The target is a DUF222 domain-containing protein from an Actinomycetota bacterium.

Target sequence: MNARAEPHVWTASDLSRHRTAILAEAEQGAALVRSTAGQLLTFTAASRVTDLEHAPRIARMLGHAVTLLDKSPSASDVGELAFATGWDPTRRRRFVSDLRDVALHALALRDTAALDAFLEASTPRSSQGVIDPQRVSQILGAGSSRRRVRRSTVG

Starting minibinder: RRRRRARLRLYRVLYMEGEQDGRLSPLTVIIYRDRRTGLFRVNVYDADGQPVSPAMLARVLDRLAAR

Here is the predicted structure of the unmutated complex.
Amino acid sequence: MNARAEPHVWTASDLSRHRTAILAEAEQGAALVRSTAGQLLTFTAASRVTDLEHAPRIARMLGHAVTLLDKSPSASDVGELAFATGWDPTRRRRFVSDLRDVALHALALRDTAALDAFLEASTPRSSQGVIDPQRVSQILGAGSSRRRVRRSTVG
Amino acid sequence: RRRRRARLRLYRVLYMEGEQDGRLSPLTVIIYRDRRTGLFRVNVYDADGQPVSPAMLARVLDRLAAR
């Protein structure tokens, strides 16, 4: 924890004059740059952005795990955990207990490797398909990493 | 990094409706990026959490593919 914060906001013109300093600051954590339109932009390591996205995913997953403990959970209500809705209640409870432990450790470590391995080991293989990302339709927004709920009908 | 146990990375969760026998039912589509192959791995479950039929899986994959 910094005893004193001195948040410096670079200007758009600083990008040409102080490029090396801005990049060094971004590599140490984050550099703040205000665009000519006045928007505050953050330069930071791509891995840091990935790390920040772990928490929302895990929070959603833990909320879905609570739903999985209902008497008759619906697959559409539990996201990534849909495969477990067909299990008997005792198996669901054991799974949720194990999931909670692995997910909380993933939050603490800022690393989901063990969580992802746990989920992979728990997932039935019979429903798997494979598709080349370069052939993905606009429905997935192939140029975006954002997670969005999309409505689509498959006939 | 320390070991390659976490081969799949979550990419997206989608909800679709699958038509079978004139009825629409909700499908949960979970897409992972396979870090070893670079391909998407797609899991599809019906409303009861069961894997969908091979025919339905093929239709979902066709819908996801660009054309």
């Amino acid at each position: 924890m910094n005893a004193r914060a001195e948040p410096h906001v670079w200007t758009a013109s600083d990008l040409s004059r102080h490029r090396t300093a801005i990049l060094a600051e971004a590599e140490q954590g984050a550099a703040l740059v205000r665009s000519t339109a006045g928007q505050l932009l953050t330069f930071t390591a791509a891995s840091r952005v990935t790390d920040l996205e772990h928490a929302p995913r895990i929070a959603r997953m833990l909320g879905h795990a609570v739903t999985l403990l209902d008497k008759s959970p619906s697959a559409s209500d539990v996201g990534e955990l849909a495969f477990a809705t067909g299990w008997d209640p005792t198996r669901r409870r054991r799974f949720v207990s194990d999931l909670r432990d692995v997910a909380l450790h993933a939050l603490a470590l800022r690393d989901t490797a063990a969580l992802d391995a746990f989920l992979e080991a728990s997932t039935p293989r019979s429903s798997q398909g494979v598709i080349d990302p370069q052939r993905v339709s606009q429905i997935l927004g192939a140029g975006s990493s954002r997670r969005r709920v999309r409505r689509s009908t498959v006939g | 990094r320390r070991r390659r146990r976490a081969r799949l990375r979550l990419y997206r969760v989608l909800y679709m409706e699958g038509e079978q026998d004139g009825r629409l039912s909700p499908l949960t589509v979970i897409i992972y990026r396979d870090r070893r192959t670079g391909l998407f791995r797609v899991n599809v479950y019906d409303a009861d959490g069961q894997p969908v039929s091979p025919a339905m899986l093929a239709r979902v994959l066709d819908r996801l593919a660009a054309r």

All structures and changes in binding described here are computed predictions, and none has been checked by measurement.

The swap L10N, in the binder's first strand, gives a large predicted loss. Leu10 rests against the target's Glu80, whereas the asparagine variant cannot be placed reliably on the target. A small polar side chain may support both that contact and the strand poorly.

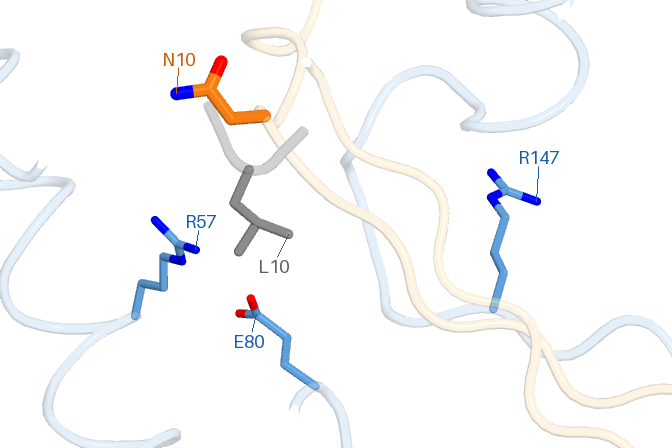
L10N, with the old side chain in gray, the new one in orange, and target Arg57, Glu80 and Arg147 in blue. Dashes in these pictures mark polar contacts in a single prediction; some don't hold up in repeat predictions, and the text doesn't count them.

With L14V, on the same strand, predicted affinity is about unchanged. The shorter valine gives up leucine's contact with target Leu140, which suggests that this contact contributes little.

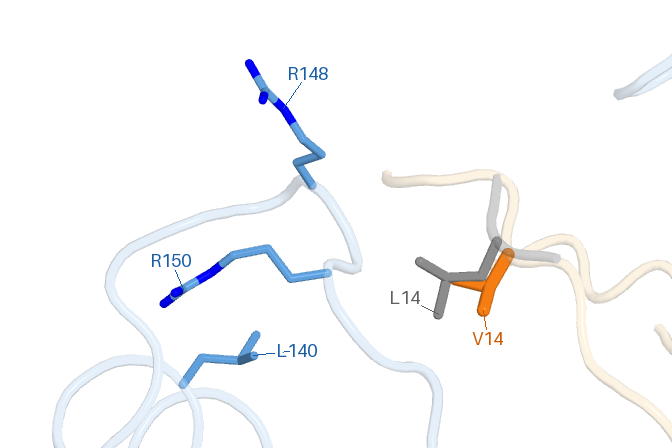
L14V with target Leu140, Arg148 and Arg150.

R12Q also leaves predicted affinity level. Arg12, in the first strand, lies against target Leu140 and hydrogen-bonds to its backbone, while glutamine only grazes target Leu140 and Ser144. The bond appears dispensable, and the starting design remains the running best.

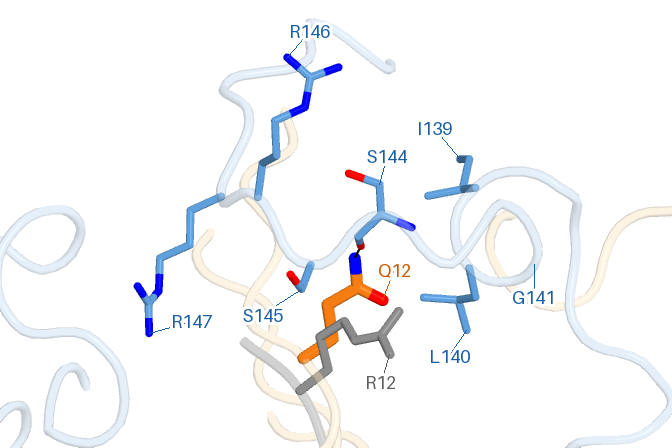
R12Q near target Leu140, Ser144 and Arg146.

R41V, in the third strand, brings a large predicted gain and is carried forward. Arginine only brushes target Gln128 and Gly129, but valine settles against Gln128. Binder Ala6 and Arg7 also engage the target helix around Glu120, although binder Tyr32, Val44 and Pro51 lose contacts. Valine's branched side chain favors strands and may steady this one where it pairs with the target.

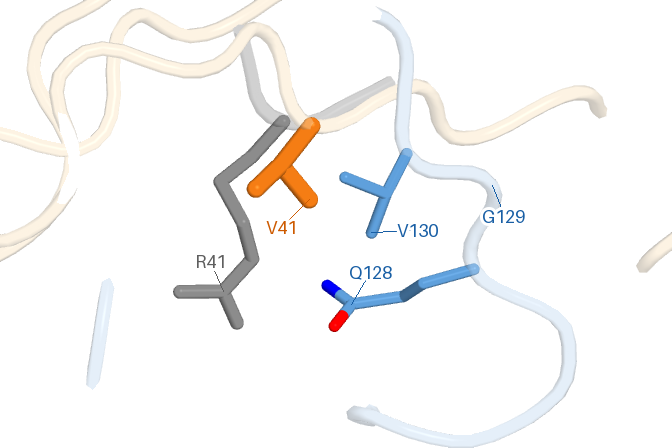
R41V beside target Gln128, Gly129 and Val130.

The second-strand swap L24R makes no appreciable difference to predicted affinity and is not kept. Leucine hardly reaches target Thr153, and arginine finds no lasting partner. Binder Met16 and Glu17 lose contacts with the target's Arg151–Ser152 stretch, including a salt bridge, at no evident cost.

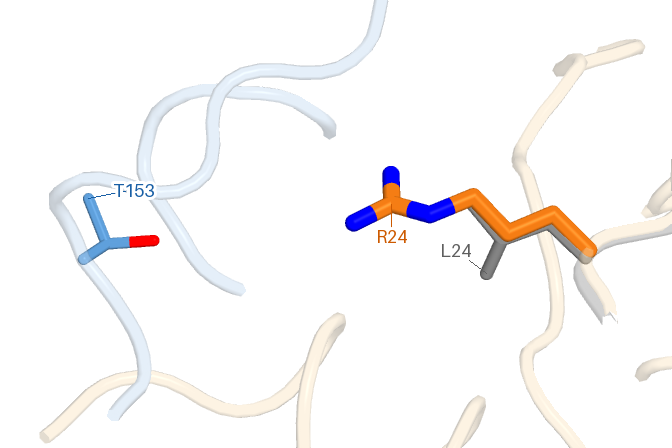
L24R with target Thr153.

Predicted affinity holds steady with R59K, in the binder's helix. Arginine leans on target Val154 and Gly155; lysine keeps the Gly155 contact and hydrogen-bonds to its backbone. Either long, positive side chain seems to serve, and arginine stays.

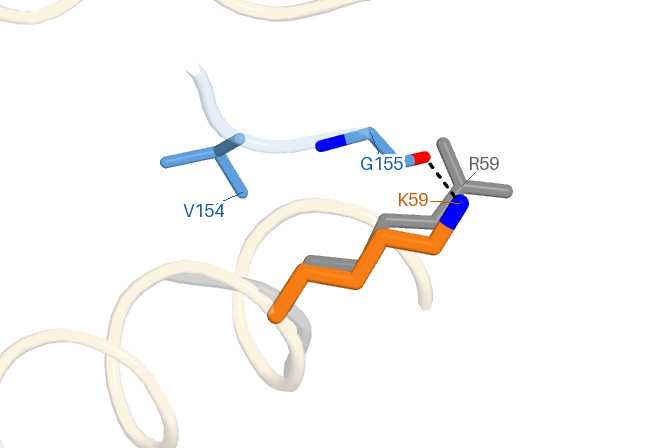
R59K near target Val154 and Gly155.

A variant combining A6E, E17D and L24V has much lower predicted affinity. Ala6, in a binder loop, sits against target Asp116 and Glu120, and glutamate loses that hold, plausibly through charge repulsion. Binder Glu17 makes a salt bridge to target Arg151 and backbone bonds to Ser152 and Val154, none of which aspartate keeps. Binder Val24 has no stable contact. The loss cannot be assigned to one swap.

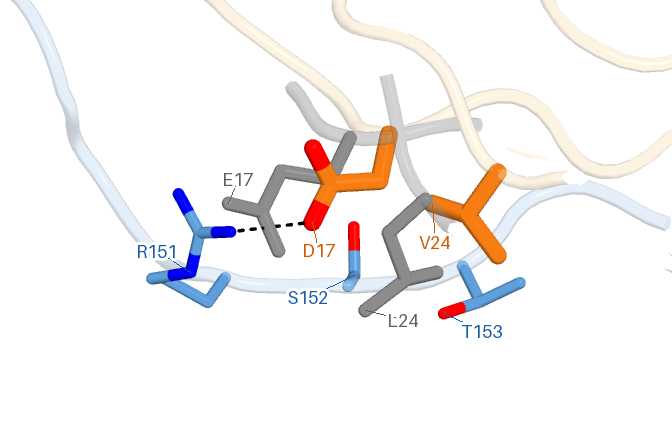
E17D and L24V with target Arg151, Ser152 and Thr153.

A6S alone gives a predicted loss. Serine still touches target Asp116 and even hydrogen-bonds to Glu120, but the backbone of binder Arg7 and Leu8 no longer bonds to that glutamate. The new hydrogen bond may displace more useful ones.

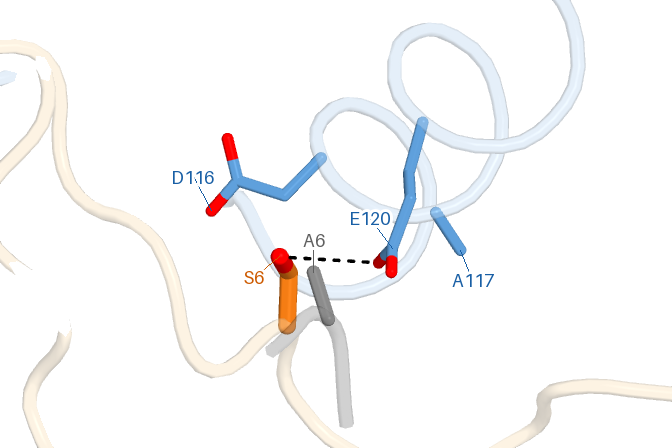
A6S beside target Asp116, Ala117 and Glu120.

For E19G, in the first strand, predicted affinity is far lower. The backbone bond between binder Glu19 and target Val154 disappears, and the binder shifts, taking its Ala6 and Arg7 away from target Glu120. Although the lost bond needs no side chain, flexible glycine probably holds the strand in shape less well.

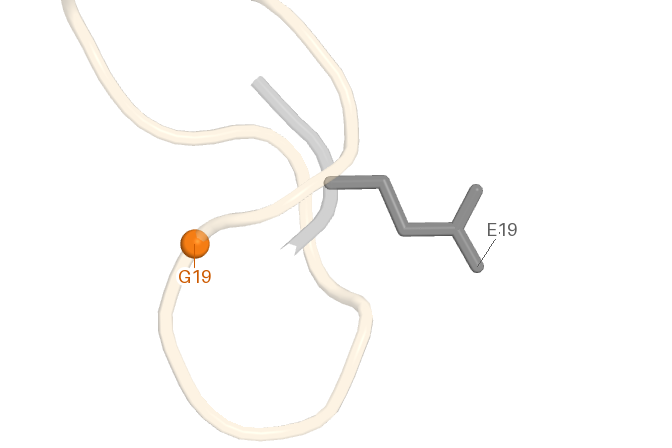
E19G, with the old binder overlaid on the new pose.

Together, A6L, L8A and Y32E produce a large predicted loss. In the running best, binder Ala6 and the Leu8 backbone meet target Glu120, and binder Tyr32 skims target Thr123. The variant has no dependable bound arrangement, so its contacts cannot show which swap is responsible. Crowding at position 6 and added negative charge near an acidic helix are both possible causes.

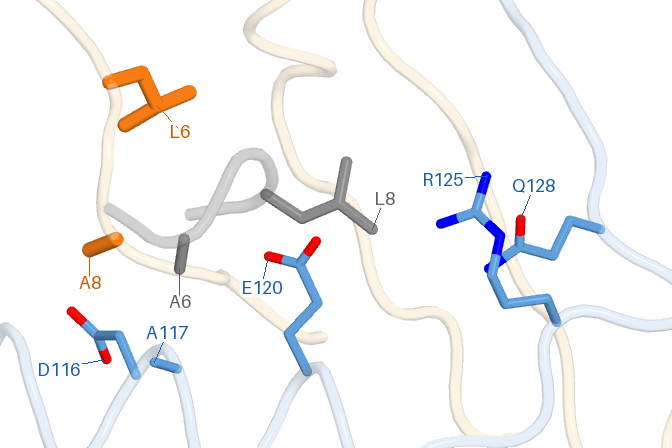
A6L and L8A overlaid on the earlier pose, with target Asp116, Glu120 and Arg125.

Predicted affinity is higher with L57M, in the binder's helix, and this variant becomes the running best. Both side chains lie against target Gln128 and Gly129, and binder Glu17 loses its salt bridge to target Arg151, so the contacts do not explain the gain. Unbranched, flexible methionine may fit this surface more closely.

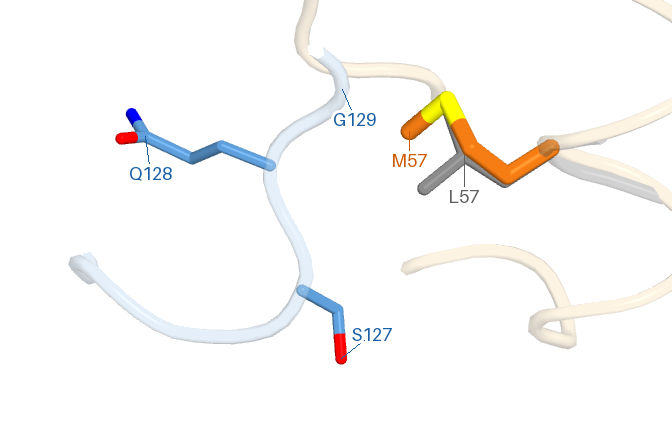
L57M with target Ser127, Gln128 and Gly129.

Combining E17L, M57L and R63Y lowers predicted affinity. Binder Leu17 makes backbone bonds to target Ser152 and Val154, where glutamate now sits only loosely. Tyrosine at 63 engages the same target residues in place of arginine's contact with Ile139, while binder Thr28 loses a bond to target Ala75. Restoring Leu57 preserves contact with target Gln128 and Gly129 but undoes a favorable swap, which may account for some of the loss.

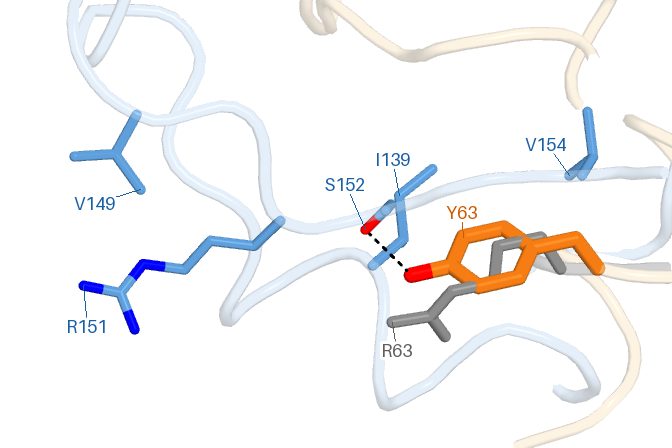
R63Y near target Ile139, Ser152 and Val154.

L10F is about neutral for predicted affinity, leaving the running best as it is. Phenylalanine keeps the contact with target Glu80 and also reaches Arg57. Set beside L10N, this suggests that the position needs hydrophobic bulk but tolerates different shapes.

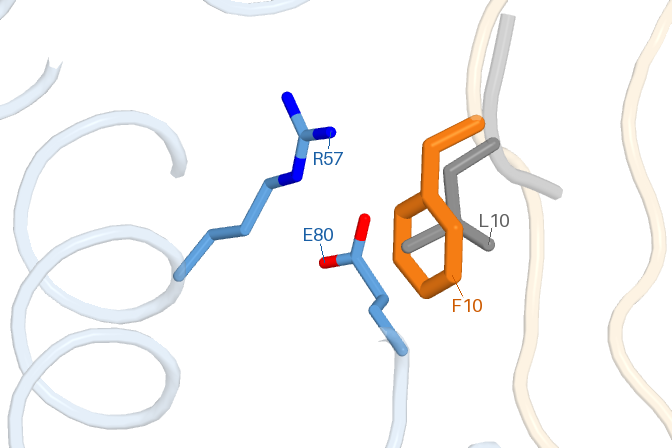
L10F beside target Arg57 and Glu80.

The variant carrying Y11P, V13I and A65R shows a predicted loss. In the first strand, position 11 trades target Leu140 for Arg57 and Glu80, while isoleucine keeps valine's contacts with target Gly79 and Glu80. In the binder's helix, Arg65 reaches target Ile131 more fully than alanine does, but brings its positive charge near Arg135. Binder residues 6 to 8 also lose contacts. Repulsion, or proline disturbing the strand, could contribute, though neither is isolated.

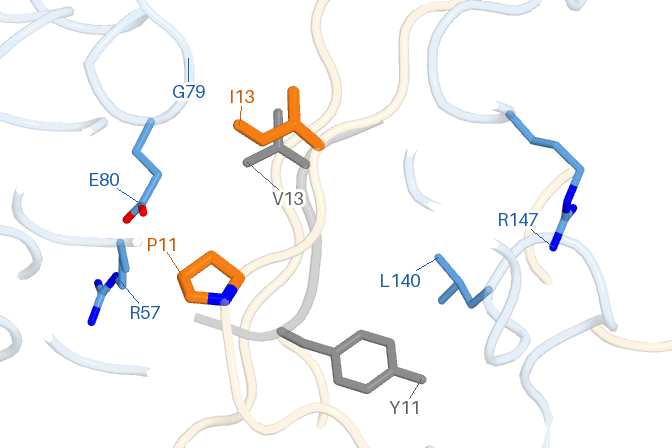
V13I and Y11P with target Arg57, Gly79, Glu80 and Leu140.

Predicted affinity falls sharply with V13D, G18Y and G49T. Beforehand, binder Val13 rests on target Gly79 and Glu80, binder Gly18 has no lasting contact, and Gly49, in a binder loop, lightly touches the target around Ala82 and Thr85. No trustworthy placement emerges for the variant. Aspartate facing Glu80 is a plausible cause, but replacing either glycine could also strain the fold.

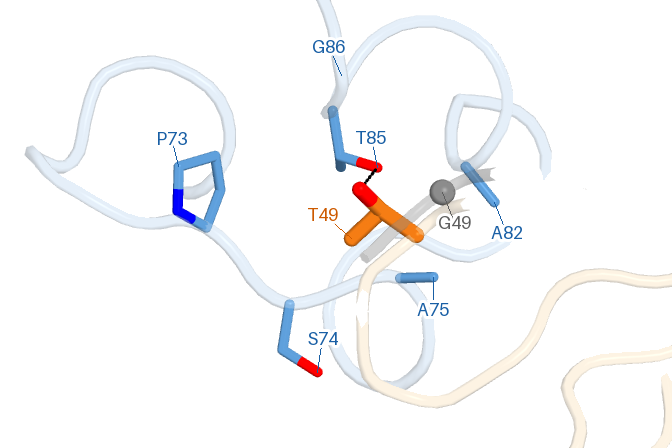
G49T near target Ala75, Ala82, Thr85 and Gly86.

F40N, in the third strand, causes a large predicted loss. Asparagine keeps the backbone bond to target Ile131 and still touches Ile131 and Pro133, but it misses Val136 and Leu140, which the ring reaches. Binder Leu8 also loses its bond to target Glu120. Strand pairing alone seems insufficient without a large nonpolar group covering this hydrophobic patch.

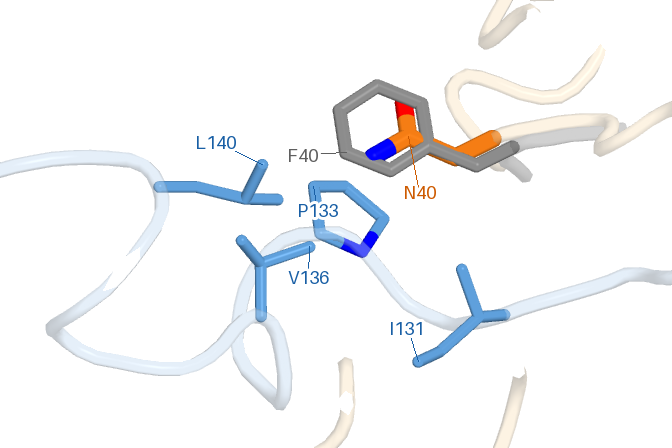
F40N with target Ile131, Pro133, Val136 and Leu140.

L10F, Y11L and A65L together yield a predicted gain, and all are kept. Binder Phe10 touches target Arg57 as well as Glu80, while leucine at 11 gives up tyrosine's contact with target Leu140. Binder Leu65 rests against target Ile131 and Arg135, which alanine only grazes, and binder Val42 and Leu64 also close on Ile131. Better burial of that isoleucine may explain the gain. L10F alone is neutral, so at least one of the other swaps seems necessary, but their effects cannot be separated.

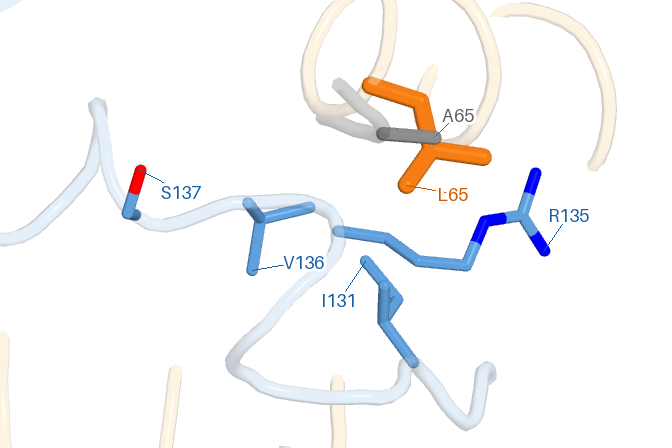
A65L beside target Ile131, Arg135, Val136 and Ser137.

The best design overall carries L10F, Y11L, R41V, L57M and A65L. Its predicted affinity is much higher than that of the starting design, and its interface is modelled with confidence.

Final sequence: RRRRRARLRFLRVLYMEGEQDGRLSPLTVIIYRDRRTGLFVVNVYDADGQPVSPAMMARVLDRLLAR

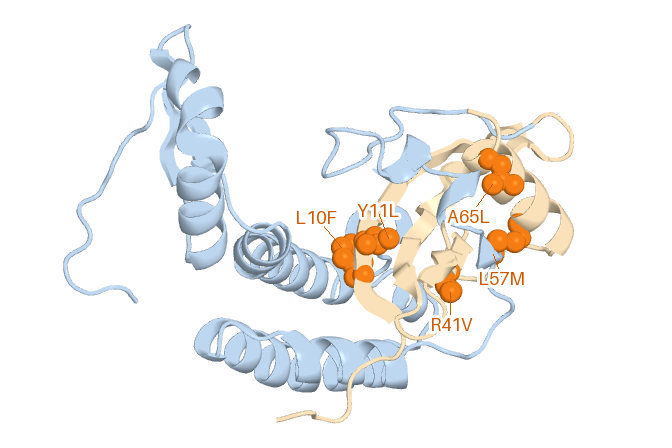
The whole final complex, with the target in pale blue, the binder in pale orange and the side chains that differ from the start as orange spheres.

The predictions favor a binder whose third strand pairs with target Gly129 to Ile131 and surrounds that segment with hydrophobic side chains. On the binder, this means a large nonpolar residue such as phenylalanine at 40, valine rather than arginine at 41, methionine rather than leucine at 57 and, less certainly, leucine at 65. Facing target Glu80, binder position 10 suits leucine or phenylalanine, and 13 probably needs to stay nonpolar. Alanine is preferred at 6, where the neighboring binder backbone bonds to target Glu120, and position 19 appears to need a residue that holds a strand against target Val154.

The predictions disfavor asparagine at binder positions 10 and 40, serine at 6 and glycine at 19. Combined swaps also caution, less firmly, against proline in the first strand, acidic residues facing target Glu80, Asp116 or Glu120, and positive charge beside target Arg135.